# Designing a minibinder around a loop tryptophan

The most distinctive residue of this site was a tryptophan on a loop, its broad indole ring flanked by valines, other aromatics and a rim of charged side chains. It belonged to the target, a lambda-family phage holin from Serratia odorifera, possibly represented here by a single domain. All structures and changes in binding below came from computation, and no experiment checked them.

Target sequence: MSSLEPDGVSLFILHVCEYLQPAMNAILAGSMALLQGAYKNVAVRRRLLNAGMCALLAWTVRDALSLVGWELQWANIASVLIGFLGADYISGLIKKLIGKKRGLKMLSEAQPTRFSVRSEQRLQDVHADLIRVMRLALNYSLVPFAITEGRRNIERQRELVRTGKSQTLNSRHLTGHAVDVVAMPAGVVSWQWDYYAQIAVAVRRAARELGIQVEWGGAWQSLRDGPHFQLAVKDYPA

Starting binder sequence: QSSSSSSSLEAFFQGMKSLGLMSPADERKFREIERFYRANGHDEDALIDNPDYRRFMRKMMRAYDRARRR

Modelled complex:
């Protein structure tokens, strides 16, 4: 054989060797999963299914390590860990990573860390404590949002009452104790309720950190208002 | 998805209507808002700045929330 050119036997051996590493990784993971299942006295059917799933996951572990830039010498260790932890645990980790990456991608692509000039203008006459909460909440929220209304003048409030669009002349917007927001997932306006619930989680976290009591309109008993946030009346009487 | 806000508004309307959450008055208000949006060159910022749009959409949010909680 030429020292530089493989013959038919050498090509066959090289082809077979390319599959030996993934196969060994699959065998390691599957064997470990079977041992773990036997140790835990898991039903035979469940052990076999878990072992098969772990073997399939480990077949690709070298490709996964290469994609993230880790040394391929970790493949055997990763295969044993896959088998030990089991397919359910690995699936859970992958789901968490996918969710975290999607949240980070949404944040990095078009998600502001600061309010726009227009949103800041709407905050001008809002109580300073509420402004602090909402600015901090923007940094915590997985869903970007903008301020659509801050302080409301009395003539607008009277018109809203006159036309049946509000039931009171005592809106917390009149005193700068409330703001309305709009959700902007991926930079696009959305009125889907679940986004406002997510914004509310971020607002609650920010409010707790700052020691400020904020009420969310979406948590009210009646006439729920997902976009609405206000300083608690008990702590901030008009 | 976000290819056209006009397409998104119509999809929202048809969805709410199919769920029985659009009264005749709601349909008239939606068409009014749609005309405003079109008259302003499909400008998303102009739509958001319209308080009638915001109130209408918040009303629709409440209707959907009540329906899905049943």
């Amino acid at each position: 054989m030429s020292s530089l050119e493989p013959d038919g036997v050498s090509l066959f051996i090289l082809h077979v060797c390319e599959y030996l590493q993934p196969a060994m990784n699959a065998i390691l993971a599957g064997s470990m999963a079977l041992l773990q299942g036997a140790y835990k006295n898991v039903a035979v059917r469940r052990r076999l299914l878990n072992a098969g799933m772990c073997a399939l996951l480990a077949w690709t572990v070298r490709d996964a390590l290469s994609l993230v830039g880790w040394e391929l010498q970790w493949a055997n260790i990763a295969s044993v860990l896959i088998g030990f932890l089991g397919a359910d645990y690995i699936s859970g980790l992958i789901k968490k990573l996918i969710g975290k990456k999607r949240g980070l991608k949404m944040l990095s692509e078009a998600q502001p860390t600061r309010f726009s000039v227009r949103s800041e203008q709407r905050l001008q006459d809002v109580h300073a404590d509420l402004i602090r909460v909402m600015r901090l909440a923007l940094n915590y929220s997985l869903v970007p949002f903008a301020i659509t209304e801050g302080r409301r003048n009395i003539e607008r409030q009277r018109e809203l009452v006159r036309t049946g669009k509000s039931q009171t002349l005592n809106s917390r917007h009149l005193t700068g104790h409330a703001v309305d927001v709009v959700a902007m997932p991926a930079g696009v306006v959305s009125w889907q309720w679940d986004y406002y619930a997510q914004i509310a989680v971020a607002v609650r976290r920010a409010a707790r950190e700052l020691g400020i009591q904020v009420e969310w309109g979406g948590a009210w008993q009646s006439l729920r208002d997902g976009p609405h946030f206000q300083l608690a009346v008990k702590d901030y009487p008009a | 998805q976000s290819s056209s806000s006009s397409s998104s508004l119509e999809a929202f309307f048809q969805g709410m209507k199919s769920l029985g959450l659009m009264s005749p008055a709601d349909e008239r208000k939606f068409r009014e808002i749609e005309r405003f949006y079109r008259a302003n060159g499909h400008d998303e910022d102009a739509l958001i700045d319209n308080p009638d749009y915001r109130r209408f959409m918040r009303k629709m949010m409440r209707a959907y929330d009540r329906a899905r909680r049943r």

The binder was a helical protein of 70 residues, so every residue numbered above 70, including that tryptophan, W191, belongs to the target. Initially, binder helix 4 laid Y53, R54, M57 and M61 against W191, while R58 formed salt bridges with D180 and D225. From helix 3, D49 paired with R118 and R122. Each candidate was made from the best design so far, the incumbent, and compared with it.

## Helices 3 and 4 and the charged rim

The first candidate was R62K, and the predicted verdict was a large loss. On helix 4, R62 had rested against L223 and R224. With lysine there, the model could not place the binder reliably, so no new contacts could be read. Both side chains are positive, which suggested that arginine's reach or flat guanidinium group mattered.

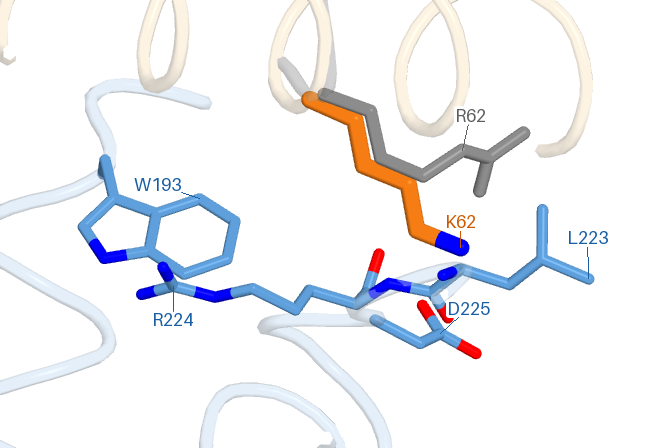
R62K laid onto the earlier pose near W193, L223, R224 and D225, with the old side chain gray, the new one orange and target residues blue. Each close-up shows one of several predicted models, with close polar atoms joined by dashes; some don't hold up in repeat predictions, and the text doesn't count them.

With I48L+R55A included, the binder was expected to outbind the incumbent. I48 had touched only V189, whereas leucine, branching farther from the backbone, also reached T148 and V182. On helix 4, A55 kept the contact with K165 but no longer held a positive charge beside it. Better nonpolar fit and less repulsion were both plausible, and neither was tested separately. This candidate became the incumbent.

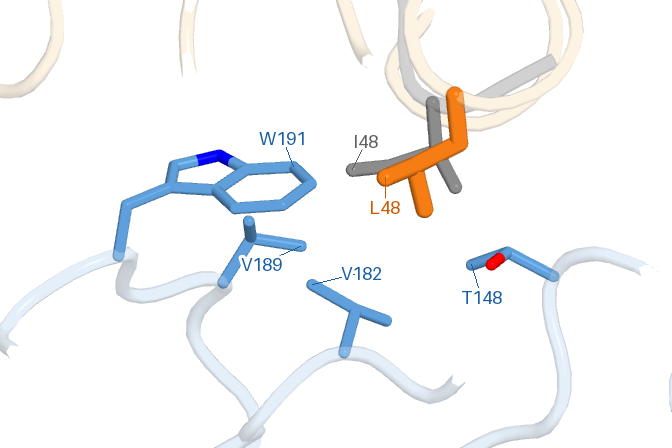
I48L among T148, V182, V189 and W191.

Per the model, binding after D45E+R58Y moved downward. The longer E45 on helix 3 formed salt bridges with R118 and R122, where aspartate had only grazed R118. Y58 still lay against D180 and P227 and added W191, but a neutral ring could not maintain the salt bridges to D180 and D225. Leaving those acids unpaired probably cost more than the glutamate recovered, and both mutations were dropped.

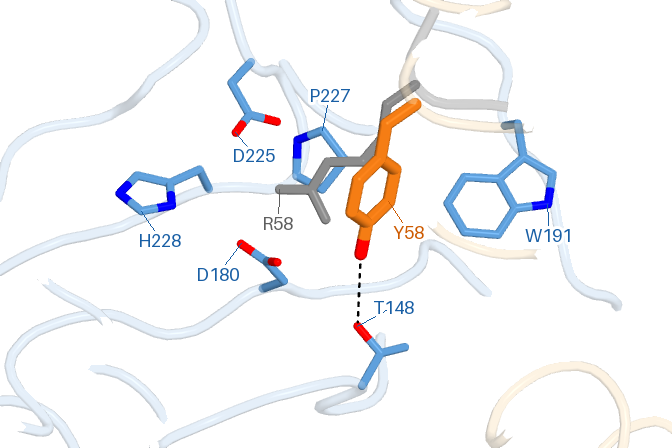
R58Y with T148, D180, W191, D225, P227 and H228.

## Helix 1 and the V188–Q192 loop

F12N came next, and the computed verdict was a gain. F12, on helix 1, had made no lasting contact with the target. Asparagine hydrogen-bonded to the backbone of V189 and W191 and nestled against S190 and W191. The pose shifted, bringing S8 to V189, and M16 and F30 to W191. A loop often has backbone groups free to bond, and this short amide appeared to use them to draw helix 1 in. F12N joined the incumbent.

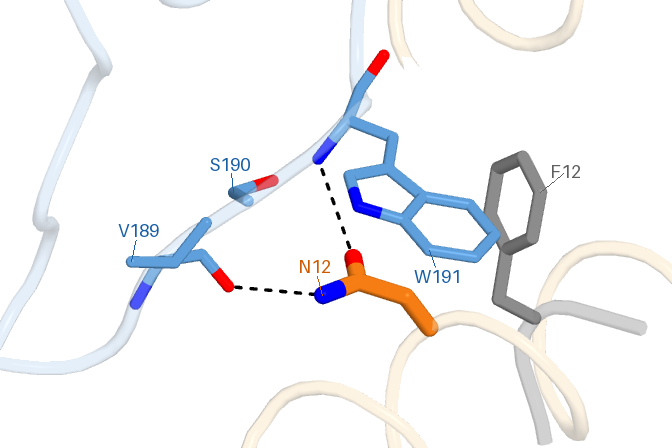
F12N beside V189, S190 and W191.

Carrying S8M+G15Y+R38A, the binder was predicted to fall far short of the incumbent. M8 extended serine's contact with V189 to V188, and Y15 reached Q192, which glycine had not. Position 38, on helix 2, stayed clear of the target. Elsewhere, binder M57 lost V182, and Y64 moved from W191 and Q192 to W193. These modest changes did not readily explain so large a drop.

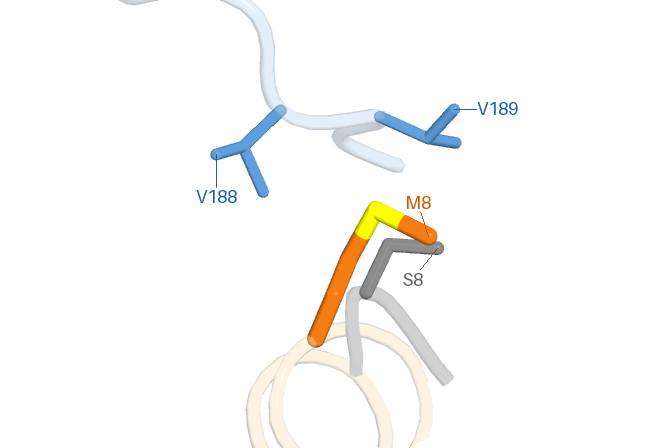
S8M next to V188 and V189.

Modelled binding after G15Y alone stayed about level. The tyrosine again met Q192, and Y64 again traded W191 for W193. An extra contact with a flexible polar side chain apparently offered little by itself, and the incumbent stayed.

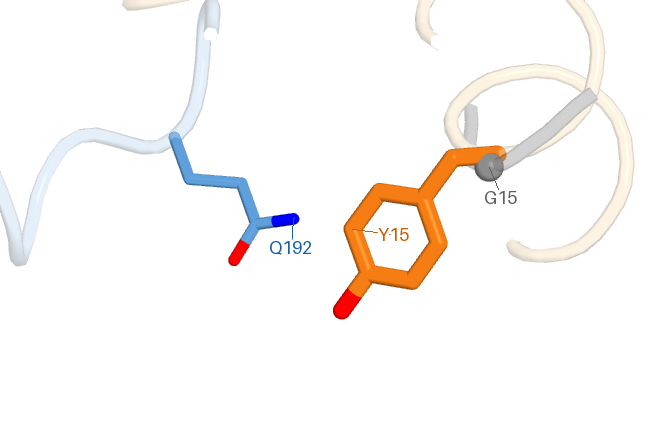
G15Y next to Q192.

For S8I+D49S+D65I, the predicted verdict was a large loss. I8 touched V188 instead of V189. S49 retained a hydrogen bond to R122 but gave up the salt bridges to R118 and R122, and I65 on helix 4 kept W193 but lost the salt bridge to R224. N12 also let go of W191. Removing acids that faced arginines was a likely cause, though the blame could not be divided.

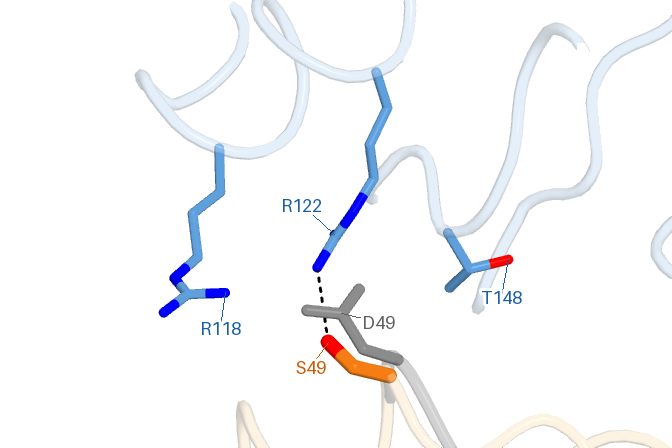
D49S with R118, R122 and T148.

With S8M as its only mutation, the binder was expected to underperform the incumbent. Methionine covered both V188 and V189, where serine had met only V189, while Y64 slid from W191 to W193. A greasy side chain beside valines looked sensible, and the contacts gave no clear reason for the decline.

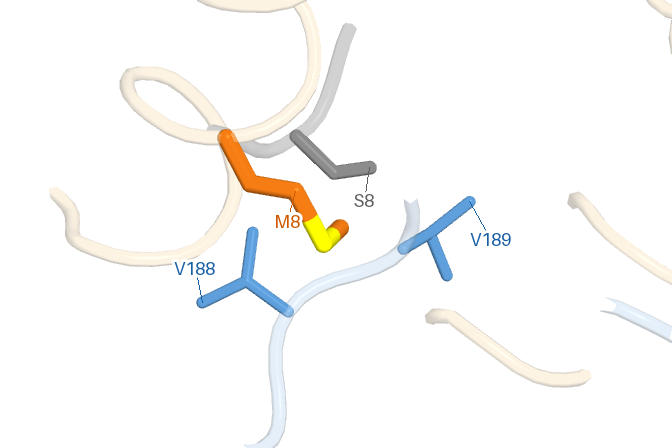
S8M alone, beside V188 and V189.

## The side chains around W191

According to the model, binding after M16Y+M61Y+D65W fell steeply. Y16 kept methionine's contact with W191 and added a hydrogen bond to its backbone. M61 had lain among W191, Y196, G226 and P227, but Y61 lost W191 and P227 while picking up W193. W65 leaned on W193 and R224 without aspartate's salt bridge. Rigid rings may have fitted this stretch of helix 4 poorly, although no mutation was isolated.

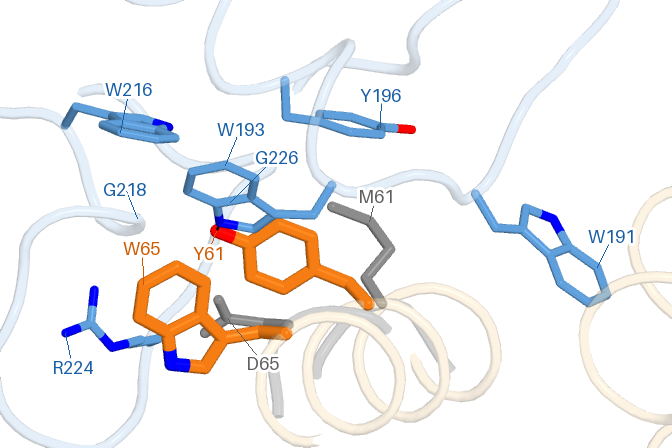
M61Y and D65W among W191, W193, Y196, W216, G218, R224 and G226.

S8M+G15Y drew a computed verdict of loss. As before, M8 added V188 and Y15 added Q192, while M57 lost V182 and Y64 left W191 for W193. The tyrosine therefore did not rescue the methionine. The drop was milder than with R38A also present, hinting that a residue away from the interface could still matter.

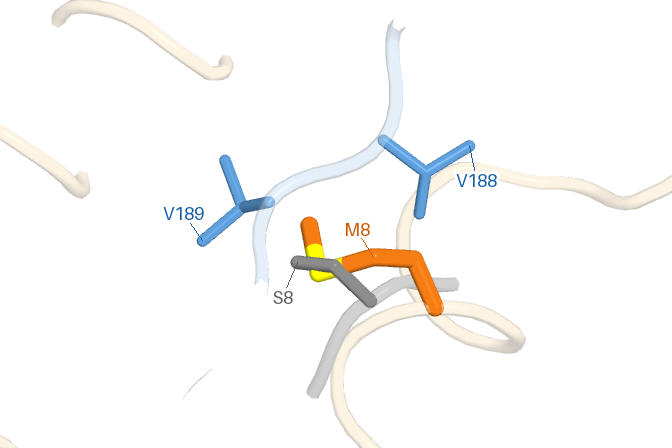
S8M near V188 and V189, with the old binder laid onto the new pose.

With F56R in place, the binder was predicted to trail the incumbent by a wide margin. F56 on helix 4 had pressed against W191, whereas arginine found no stable partner on the target. M16 and F30 lost W191 too. Introducing a charge among these nonpolar residues probably disturbed the whole cluster around the indole.

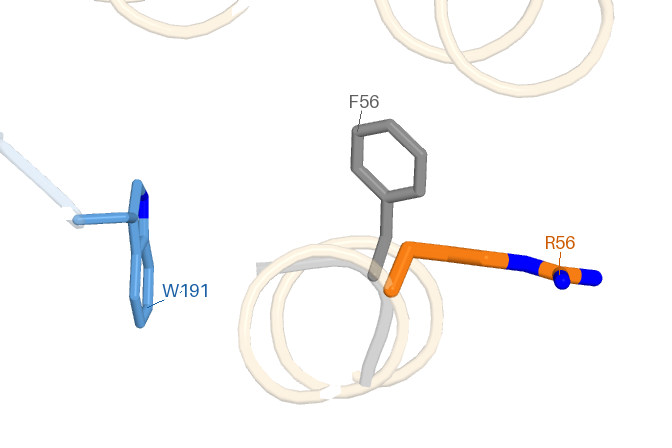
F56R beside W191.

In the model, binding after G15Y+I33L hardly moved. Y15 made its usual contact with Q192, and position 33 on helix 2 did not engage the target as either isoleucine or leucine. F30 and Y64 slipped off W191, with Y64 gaining W193. The result resembled G15Y alone, and neither mutation was kept.

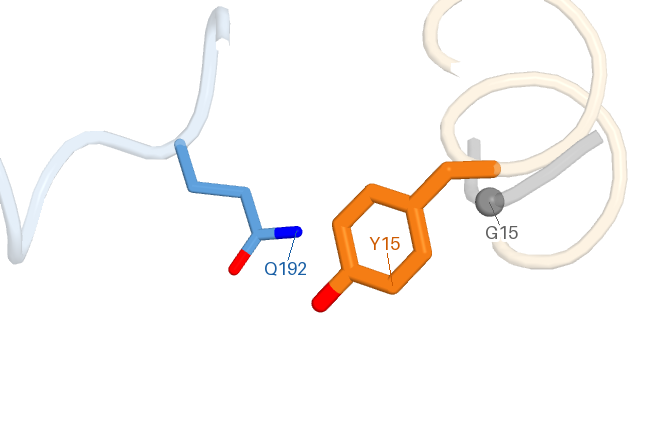
G15Y, from the G15Y+I33L candidate, beside Q192.

For S8M+M16Y, the predicted verdict was a loss. The pose shifted, M8 reached V188 but not V189, and Y16 only brushed W191, against which methionine had sat. N12 lost its hydrogen bonds to the backbone of V189 and W191. Helix 1 seemed to have been pushed out of register with the loop.

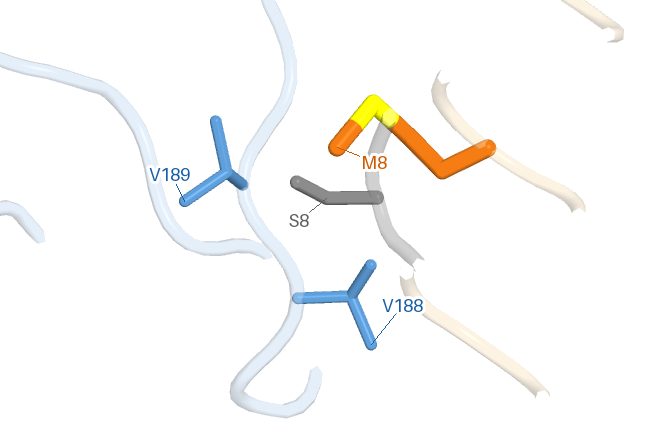
S8M, from the S8M+M16Y candidate, near V188 and V189.

## The backbone edge of the loop

With N12Q, the binder was expected to bind less well than the incumbent. Glutamine still touched W191 but made none of asparagine's backbone hydrogen bonds. S8 left V189, and M16 and F30 left W191. The amide was the same, so the extra methylene probably carried it past the position needed for bonding.

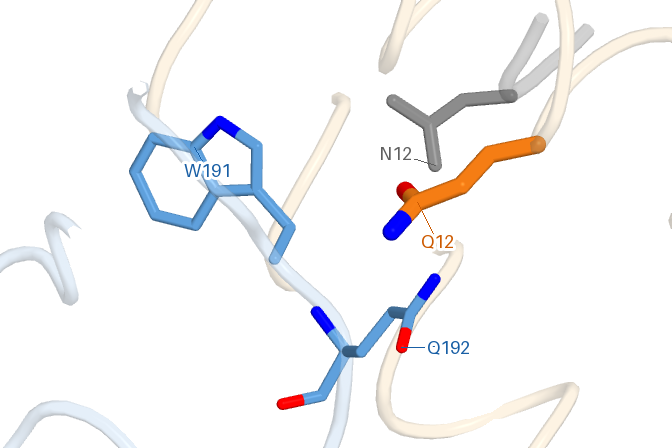
N12Q near W191 and Q192, with the old binder laid onto the new pose.

Per the model, binding after N12H+F13Y dropped sharply. Histidine preserved the hydrogen bonds to the V189 and W191 backbone, along with the S190 and W191 contacts. F13 had skimmed W191, and Y13 did not engage the target. S8 lost V189, while F30 and Y64 lost W191. Either ring might have upset the surrounding fit, but those hydrogen bonds alone were evidently insufficient.

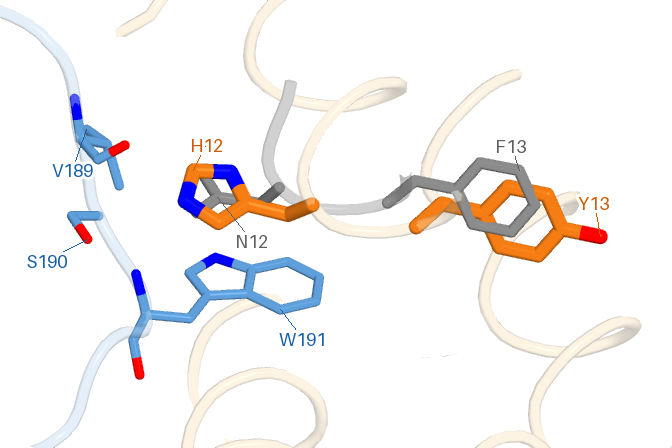
N12H and F13Y with V189, S190 and W191.

S8M+G15Y+M16Y received a computed verdict of gain. M8 spanned V188 and V189, Y15 met Q192, and Y16 both lay against W191 and hydrogen-bonded to its backbone. N12 kept its backbone bonds. F30 and F56 gave up W191, but R54 gained it. Since S8M+G15Y and S8M+M16Y had each fared worse than the same incumbent, the benefit appeared cooperative, perhaps because Y15 helped seat the helix so that N12 and Y16 could bond together. All three mutations were carried forward.

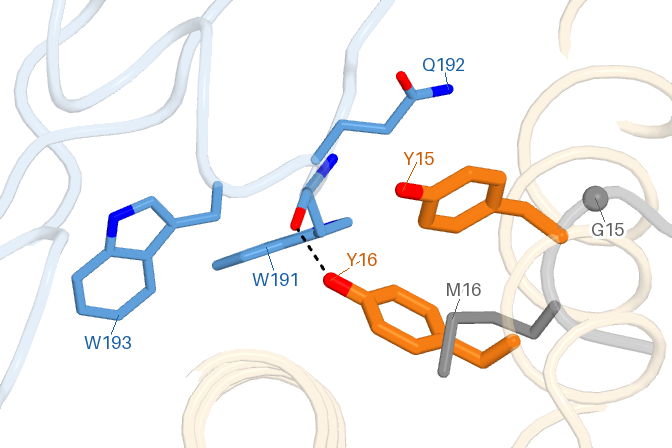
M16Y and G15Y with W191, Q192 and W193.

Given N12V+M61L+R69Q, the binder was predicted to do far worse than the new incumbent. Valine, whose side chain cannot hydrogen-bond, lost asparagine's hold on the loop, and Y16 and R54 no longer lay against W191. L61 kept methionine's partners and added Q192. Q69 removed a like charge near R224 but also most of that contact. Position 12 was the likeliest culprit, though it was not isolated.

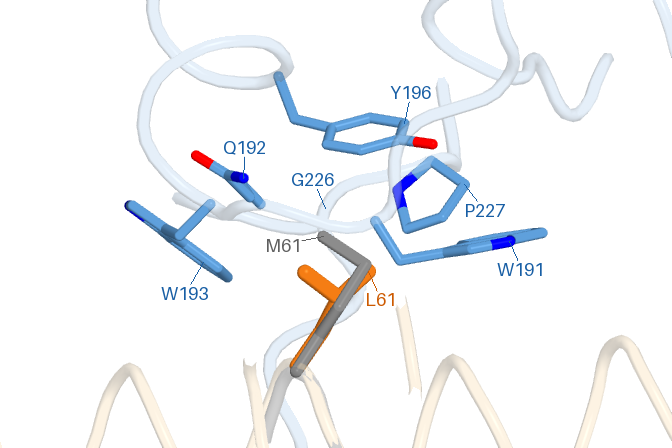
M61L among W191, Q192, W193, Y196, G226 and P227.

Modelled binding after the reversion N12F moved downward. Phenylalanine again made no lasting contact, so the bonds to the V189 and W191 backbone vanished. M8 also lost V189, Y15 lost Q192, and Y16 lost its hydrogen bond. The larger side chains of helix 1 thus seemed to rely on N12 for their placement.

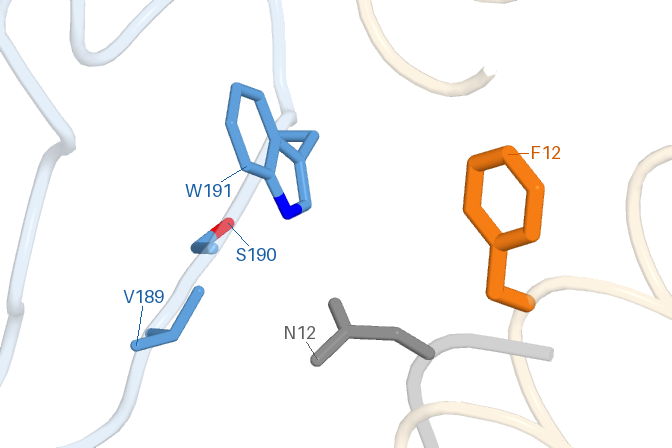
N12F beside V189, S190 and W191.

## What the target wants from a binder

The best design overall carried S8M+F12N+G15Y+M16Y+I48L+R55A. It had a confidently modelled interface and was predicted to bind far better than the starting design.

Final binder sequence: QSSSSSSMLEANFQYYKSLGLMSPADERKFREIERFYRANGHDEDALLDNPDYRAFMRKMMRAYDRARRR

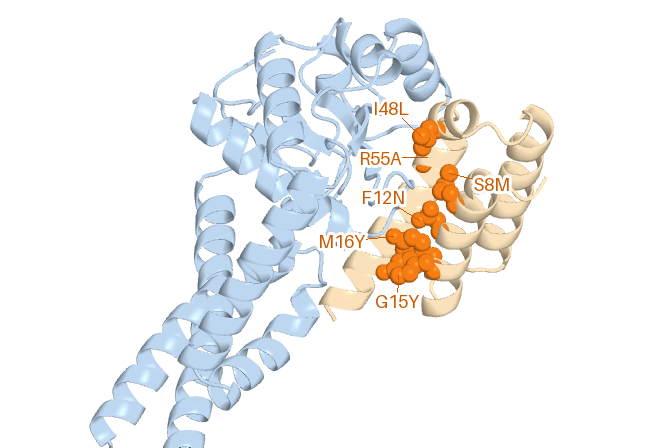
The final complex, with the target pale blue, the binder pale orange and side chains that differ from the start as orange spheres.

The predictions favored holding W191 by both ring and backbone. The ring was surrounded by binder Y53, R54, M57 and M61, with the flexible M61 also reaching W193, Y196 and P227. The loop backbone was best served by a short amide at position 12, where asparagine beat both glutamine and phenylalanine. M8, Y15 and Y16 extended that hold as a set, although the subsets tested brought no gain. Leucine at 48, facing V182 and V189, was favored together with a small, uncharged residue at 55.

Around the rim, the predictions favored complementary charge: an acid at 49 for R118 and R122, arginine at 58 for D180 and D225, and an acid at 65 for R224. That evidence came from candidates with several mutations, as did the warning against rings at both 61 and 65. Single mutations argued directly against lysine at 62, arginine in place of the nonpolar F56, and methionine at 8 without its partner tyrosines.